# Designing an antibody Fv against an acyl carrier protein

Our target was an acyl carrier protein from Streptomyces sioyaensis: MKRDEALDMVKESLAEIVPDADFTALGPDDTFRDALEIDSLDFLSFIEILGRRTGFRIEDEDAPYLTTLADSADFLVARTAVTRRTDDPVLESADRLARHPEDADPGRAEPGPRTA

We started from this Fv, numbered sequentially along each chain: VH: DVQLQESGPSLVKPSQTLSLTCSVTGDSITKQDWSWIRKFPGNRLEYMGFVDAGGGTAYNPSLKSRISITRDTSKNQYYLDLNSVTTEDTATYYCANGNGRYWGQGTLVTVSA VL: DIVLTQSPATLSVTPGNSVSLSCRASQSIGIGLHWYQQKSHESPRLLIKYVVVLDSGIPSRFSGSGSGTDFTLSINSVETEDFGMYFCQQRFRIIPTFGGGTKLEIK

Here is the predicted structure of the unmutated complex.
Amino acid sequence: MKRDEALDMVKESLAEIVPDADFTALGPDDTFRDALEIDSLDFLSFIEILGRRTGFRIEDEDAPYLTTLADSADFLVARTAVTRRTDDPVLESADRLARHPEDADPGRAEPGPRTA
Amino acid sequence: DVQLQESGPSLVKPSQTLSLTCSVTGDSITKQDWSWIRKFPGNRLEYMGFVDAGGGTAYNPSLKSRISITRDTSKNQYYLDLNSVTTEDTATYYCANGNGRYWGQGTLVTVSA
Amino acid sequence: DIVLTQSPATLSVTPGNSVSLSCRASQSIGIGLHWYQQKSHESPRLLIKYVVVLDSGIPSRFSGSGSGTDFTLSINSVETEDFGMYFCQQRFRIIPTFGGGTKLEIK
């Protein structure tokens, strides 16, 4: 799918959650959960709506990619372009968008200088 | 268009706290996530951590006991504090927005006695 | 820990020729792989998001491919402005990590 189509689909899906959303004030890199005051239940509904509209299986683990209009559109474009294997990639990042002031320990995100 | 600029000392003594400021123009820092990244001599990049739009933080585990990222929304600035520095903390420090599209110009910080 | 291994460390190319740069992840990261360019005395520049999506303003001679653990950045017909460092980055975890980089230099 083209990026413009993906962006429209994201906006339309958000509009089902927040019918009066003003996308003219929402920048492409703005976190839309904060800007539109979307709570966790609304966000899960957004994921479900987006999955139905796109035909993709969108899991809770995809939530980190669905934080801004730009990232959400890019994620959808990438999903249509990348060949999926039968063993889906392990997507452990979704629950980490739930604002962990202490970093959720996903394993070492970057080992120190010794990984080179 | 969002613009970022790092400021702070270029020389810090071992055991001191390295403190840097990122000044953001073109949009409010309350709308996005904001990051600190550093590049060591020898071209190795390390993601240090971020502050999110709501003020929450996440840090690289290798730095967790020494790092603090804070912000001042009234000044549209966010900050890096790195405690107890050693010469191994000598690097160019960058601020960047959450998706990595906009970066500051970088500031070289040398840790030396 | 997710380690990204880039190869080769240095790649010498004559302008006009095409190249491919490799990034390999120590475990599957799905499509959570991005590419950056950094020229001397410049800040990193985002090139490609989510393996395949060119950032705005990036020339179409750049392309990405792969999934899971093996990823490739391709530059079709290298131009003189393309010389510099190239880094892959995983954003599969909350804290991203970078590969060690590939230096693209004039042959």

Every structure and effect here came from computational prediction and comparison of modelled interfaces, not from measurement.

## Step 1: VL position 92

Leucine in place of VL Phe92 appeared beneficial to predicted binding. In CDR-L3, phenylalanine had only grazed the target's Tyr65, whereas leucine packed against it, perhaps because a branched side chain fitted the ring better. The pose shifted, moving VH Ala53 from the target's Thr31 to Asp34. We kept the mutation.

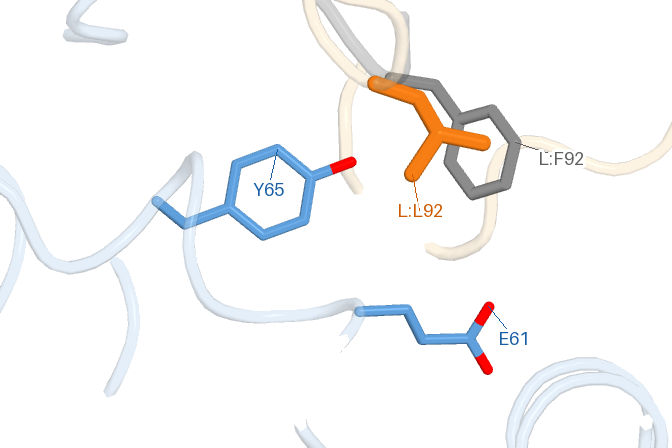
Leucine (orange) in place of VL Phe92 (gray, overlaid on the new pose), with the target's Glu61 and Tyr65 (blue). These views use one predicted model apiece and draw its polar contacts as dashes; only those that persist from model to model count as bonds in the text.

## Step 2: VH position 53

We tried proline in place of VH Ala53, and binding rose, according to the model. Alanine had touched only the target's Asp34, while proline reached Thr31 too and may have stiffened CDR-H2. As the pose adjusted, VL Ile29 and Tyr50 gained hydrogen bonds to the target's Tyr65. Proline stayed.

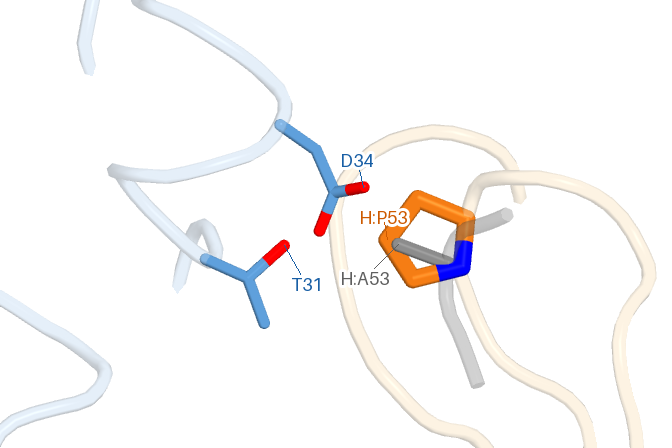
Proline in place of VH Ala53, with the target's Thr31 and Asp34.

## Step 3: VH 101 and VL 49

With valine in place of VH Arg101 and arginine in place of VL Lys49, the predicted interaction benefited. Valine gave up a CDR-H3 salt bridge to the target's Asp29. The new framework arginine, like lysine, paired with the target's Asp74 despite nearby Arg3. VL Tyr50 gained a hydrogen bond to the target's Asp71, which may have helped. We carried both mutations forward without knowing which mattered.

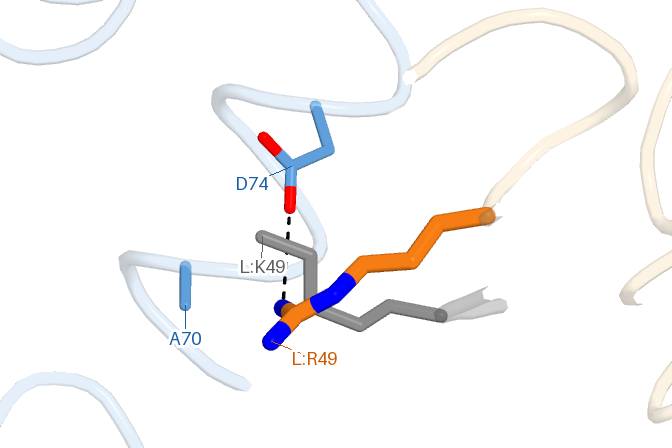
Arginine in place of VL Lys49, with the target's Ala70 and Asp74.

## Step 4: VH 101 and VL 50

The likely effect of alanine in place of VH Val101 and glycine in place of VL Tyr50 was much weaker predicted binding. No reliable pose emerged. Valine had scarcely touched the target, but the CDR-L2 tyrosine had lain against the target's Tyr65, Asp71, Asp74 and Phe75, contributing hydrogen bonds as well. Losing that ring was the likelier cause, though untested alone. We kept neither.

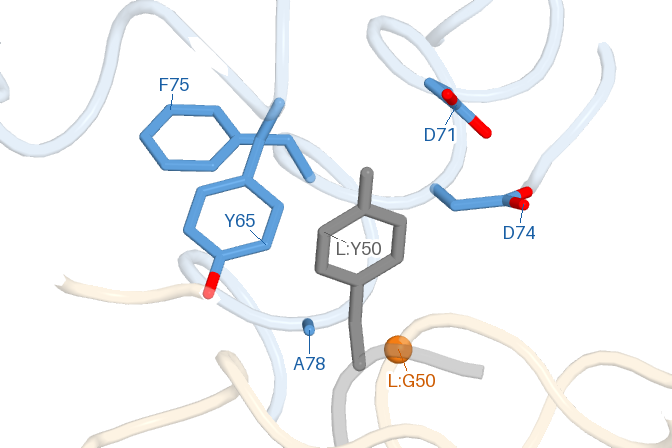
Glycine in place of VL Tyr50, with the target's Tyr65, Asp71, Asp74 and Phe75.

## Step 5: VL position 28

Arginine in place of VL Ser28 appeared highly detrimental to predicted binding. This CDR-L1 serine had brushed the target's Leu91; arginine, in a shifted pose, merely brushed Glu61. Such faint contacts did not explain the loss. Serine stayed.

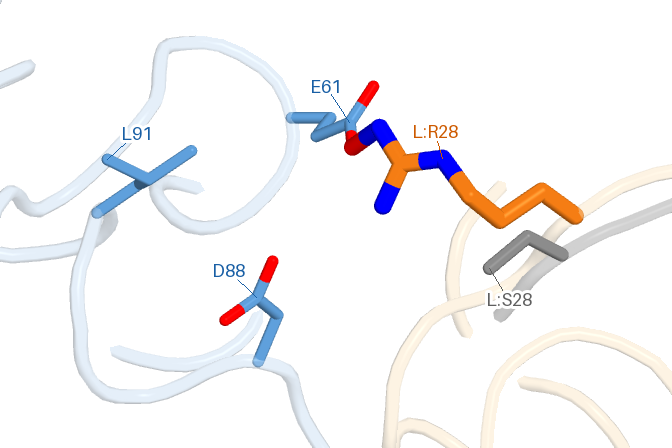
Arginine in place of VL Ser28, with the target's Glu61, Asp88 and Leu91.

## Step 6: VH 100 and VL 30

We tried leucine in place of VH Gly100 and arginine in place of VL Gly30, and modelled binding rose. Neither glycine had held a steady contact, nor did the leucine. Arginine, however, formed salt bridges from CDR-L1 to the target's Glu61 and Asp62, despite nearby Arg79. Matching that acidic patch was a plausible explanation, although the mutations were never separated. Both joined the best design so far.

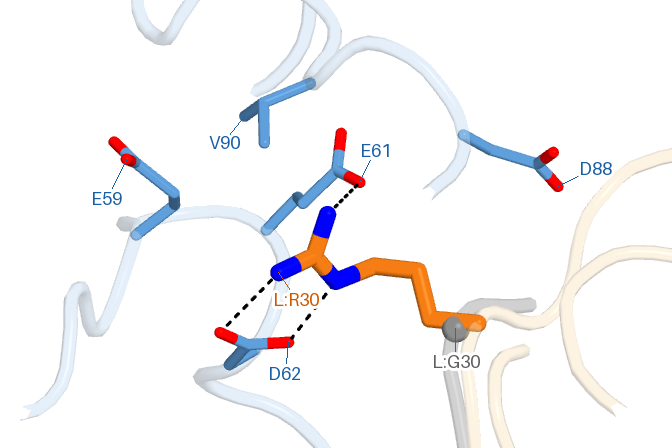
Arginine in place of VL Gly30, with the target's Glu59, Glu61 and Asp62.

## Step 7: VH 31 and 33

With isoleucine in place of VH Lys31 and glutamate in place of VH Asp33, the predicted interaction suffered badly. Isoleucine still touched the target's Asp30, but lost lysine's salt bridge there and its backbone hydrogen bond to Thr31. Glutamate rested on the target's Thr31, abandoning aspartate's salt bridge to Arg108. Either loss in CDR-H1 could have mattered, and we dropped both mutations.

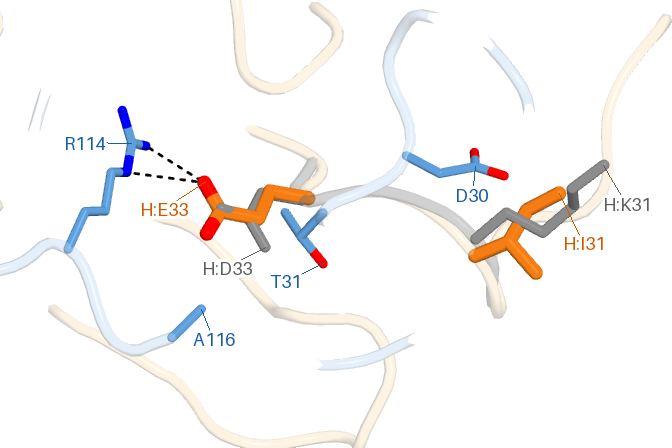
Isoleucine and glutamate in place of VH Lys31 and Asp33 (overlaid on the new pose), with the target's Asp30 and Thr31.

## Step 8: VH 52 and VL 53

The likely effect of glutamine in place of both VH Asp52 and VL Val53 was far weaker modelled binding. The model could not place this variant confidently. Aspartate had only skimmed the target's Arg108, while valine had nestled against Asp74, Val77 and Ala78. A longer, polar side chain may have suited that largely nonpolar helical patch poorly. Neither mutation went forward.

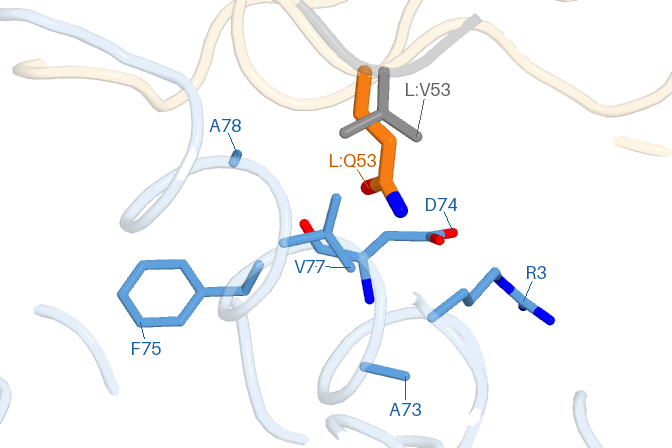
Glutamine in place of VL Val53, overlaid on the earlier pose, with the target's Asp74, Val77 and Ala78.

## Step 9: VL position 28

Tyrosine in place of VL Ser28 appeared very harmful to predicted binding. Serine had no stable contact by then, and tyrosine just grazed the target's Arg99, so the contacts offered little explanation. We retained serine.

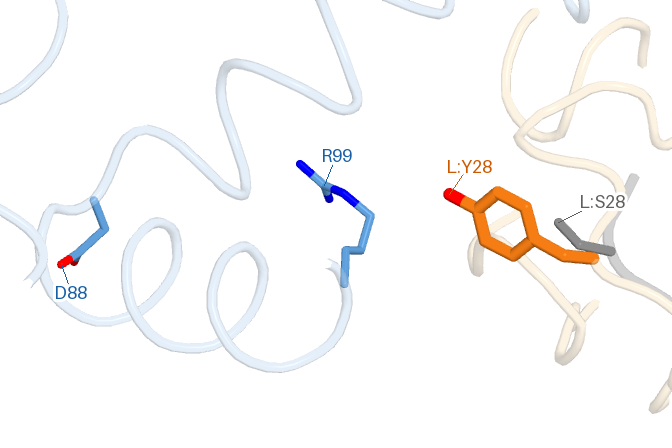
Tyrosine in place of VL Ser28, with the target's Asp88 and Arg99.

## Step 10: VL position 28

We tried valine in place of VL Ser28, and computed binding dropped sharply. Neither residue steadily touched the target, but the pose moved. VL Ile29 and Leu92 lost their contacts with the target's Tyr65, and VL Arg49 its packing on Asp74. Arginine, tyrosine and valine were all bulkier than serine, suggesting that the loop needed something small here. Serine remained.

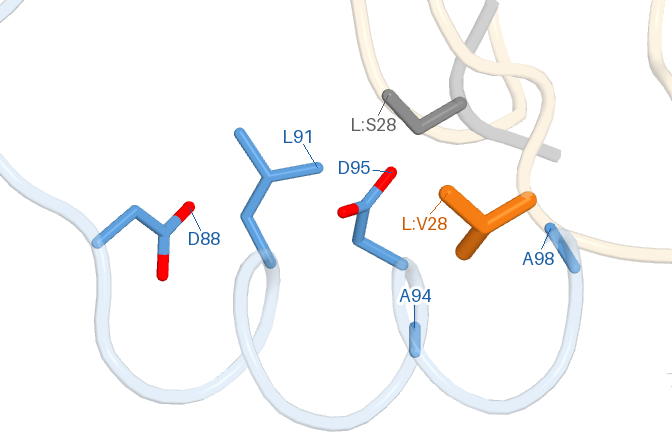
Valine in place of VL Ser28, with the target's Asp88, Leu91 and Asp95.

## Step 11: VH position 59

With isoleucine in place of VH Tyr59, the predicted interaction was essentially unaffected. The pose shifted, but neither side chain made lasting contact from this CDR-H2 position, which probably explained the tolerance. We left tyrosine in place.

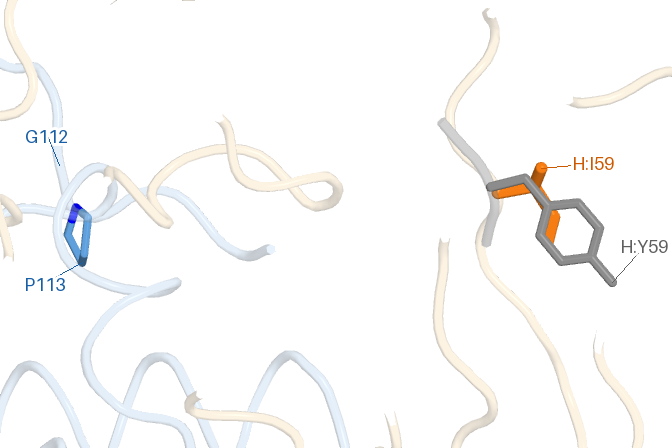
Isoleucine in place of VH Tyr59, with the target's Gly112 and Pro113.

## Step 12: VH 101 and VL 94

The likely effect of serine in place of VH Val101 and glutamate in place of VL Ile94 was stronger predicted binding. Neither original residue had a steady contact. Serine only brushed the target's Asp29, and glutamate, in CDR-L3, found no consistent partner. The pose moved, but the contacts left the gain unexplained. We adopted both.

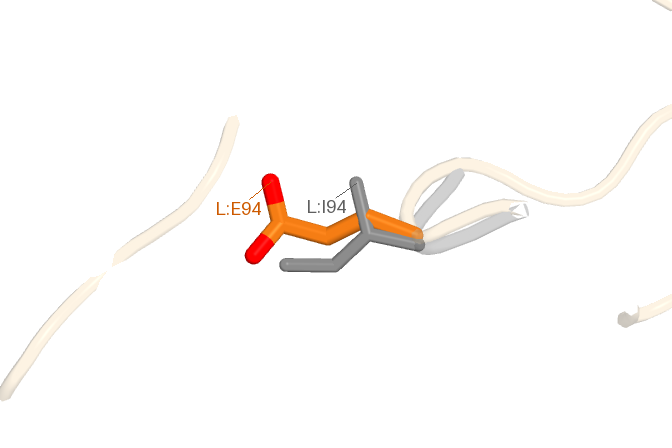
Glutamate in place of VL Ile94 (overlaid on the new pose), with no target residue close enough to draw.

## Step 13: VL 30 and 53

Lysine in place of both VL Arg30 and VL Val53 appeared severely detrimental to predicted binding. No dependable pose resulted. Arginine had spanned the target's Glu59, Glu61 and Asp62, and valine had covered Val77 and Ala78. Lysine might have lacked arginine's broad hydrogen-bonding group at one site, or brought unwelcome charge to the other. We discarded both.

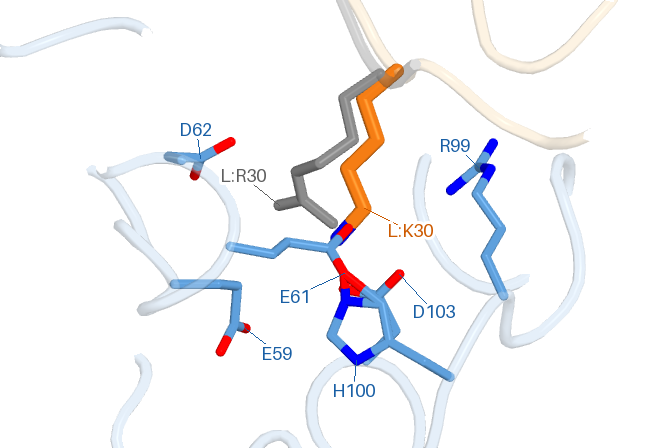
Lysine in place of VL Arg30, overlaid on the earlier pose, with the target's Glu59, Glu61 and Asp62.

## Step 14: VH 27 and VL 53

We tried serine in place of VH Asp27 and arginine in place of VL Val53, and modelled binding fell steeply. Serine removed a like charge near the target's Asp30. Arginine traded packing on the target's Val77 and Ala78 for a salt bridge to Asp74, close to positively charged Arg3. VL Tyr50 also lost its hydrogen bond to the target's Asp71. Lost packing may have outweighed the new charge pair. We kept neither.

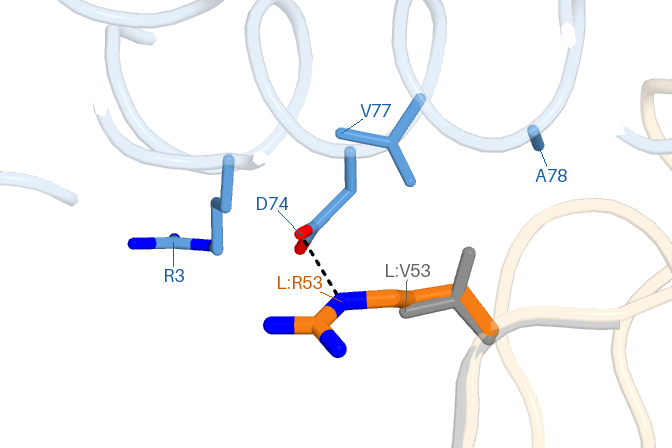
Arginine in place of VL Val53, with the target's Arg3, Asp74, Val77 and Ala78.

## Step 15: VH position 32

With arginine in place of VH Gln32, the predicted interaction suffered greatly. Glutamine had rested against the target's Asp29. Arginine added a hydrogen bond to that residue's backbone and a salt bridge to Asp30. These favorable-looking contacts did not account for the decline, though the pose shifted. Glutamine stayed.

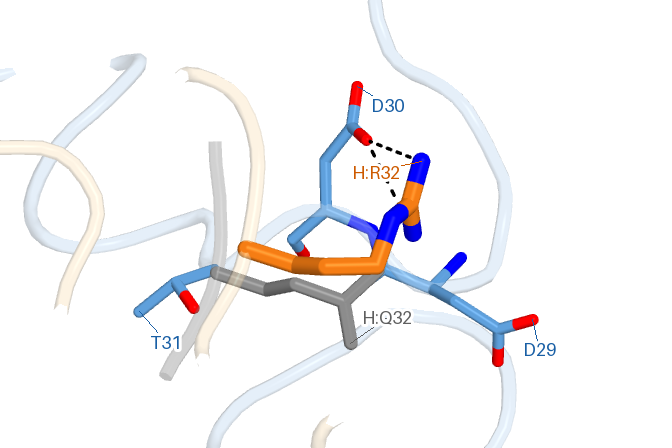
Arginine in place of VH Gln32, with the target's Asp29, Asp30 and Thr31.

## Step 16: VL position 31

Valine in place of VL Ile31 left predicted binding neither stronger nor weaker. Both packed on the target's Phe75, Ala78 and Arg79, and valine also reached Val82 in an adjusted pose. This surface seemed to accept either branched, nonpolar side chain. We retained isoleucine.

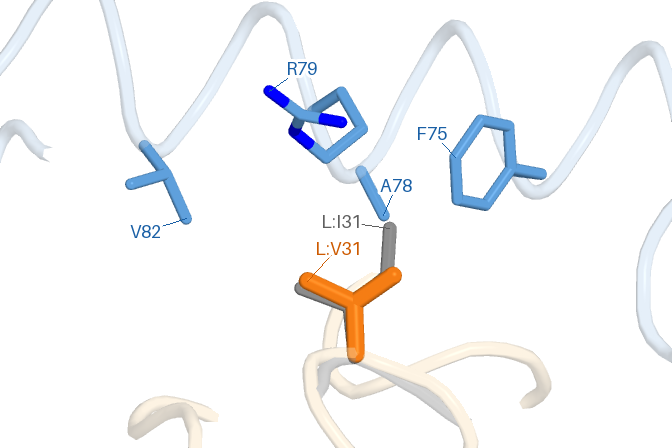
Valine in place of VL Ile31 (overlaid on the new pose), with the target's Phe75, Ala78, Arg79 and Val82.

## What this target wants

The best design overall came from step 12, with a confidently modelled interface and far better predicted binding than the start. It carried VH Pro53, Leu100 and Ser101, and VL Arg30, Arg49, Leu92 and Glu94.

Its sequence was: VH: DVQLQESGPSLVKPSQTLSLTCSVTGDSITKQDWSWIRKFPGNRLEYMGFVDPGGGTAYNPSLKSRISITRDTSKNQYYLDLNSVTTEDTATYYCANGNLSYWGQGTLVTVSA VL: DIVLTQSPATLSVTPGNSVSLSCRASQSIRIGLHWYQQKSHESPRLLIRYVVVLDSGIPSRFSGSGSGTDFTLSINSVETEDFGMYFCQQRLREIPTFGGGTKLEIK

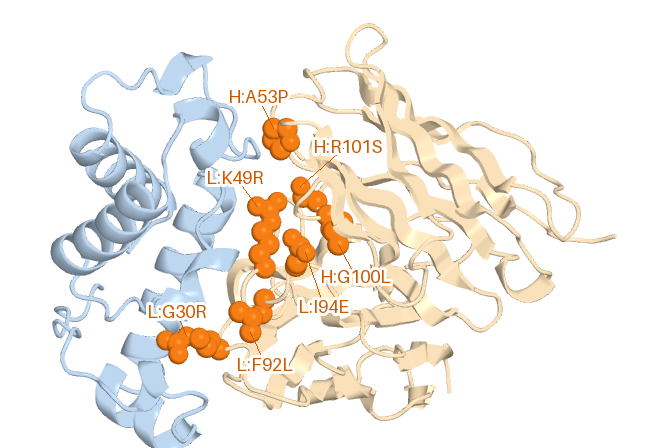
The final complex, with the target pale blue, the binder pale orange and changed side chains as orange spheres.

The predictions favored a nonpolar core built from VL. Tyr50 covered the target's Tyr65 and Phe75, Leu92 met Pro64 and Tyr65, and the branched residues at VL 31, 52 and 53 surrounded Ala78. Around this core, VL arginines 30, 49 and 91 paired with the target's Asp62, Asp74 and Asp71, respectively. From VH, Lys31, Gln32 and Asn99 held the target's Asp29 to Thr31 loop, while Pro53 rested on Asp34.

The predictions argued against enlarging VL Ser28 or putting arginine at VH 32. More tentatively, since these mutations came in pairs, they disfavored removing VL Tyr50, replacing VH Lys31 and Asp33, or putting long polar side chains at VL 53. Even on this acidic target, an extra salt bridge did not guarantee better predicted binding.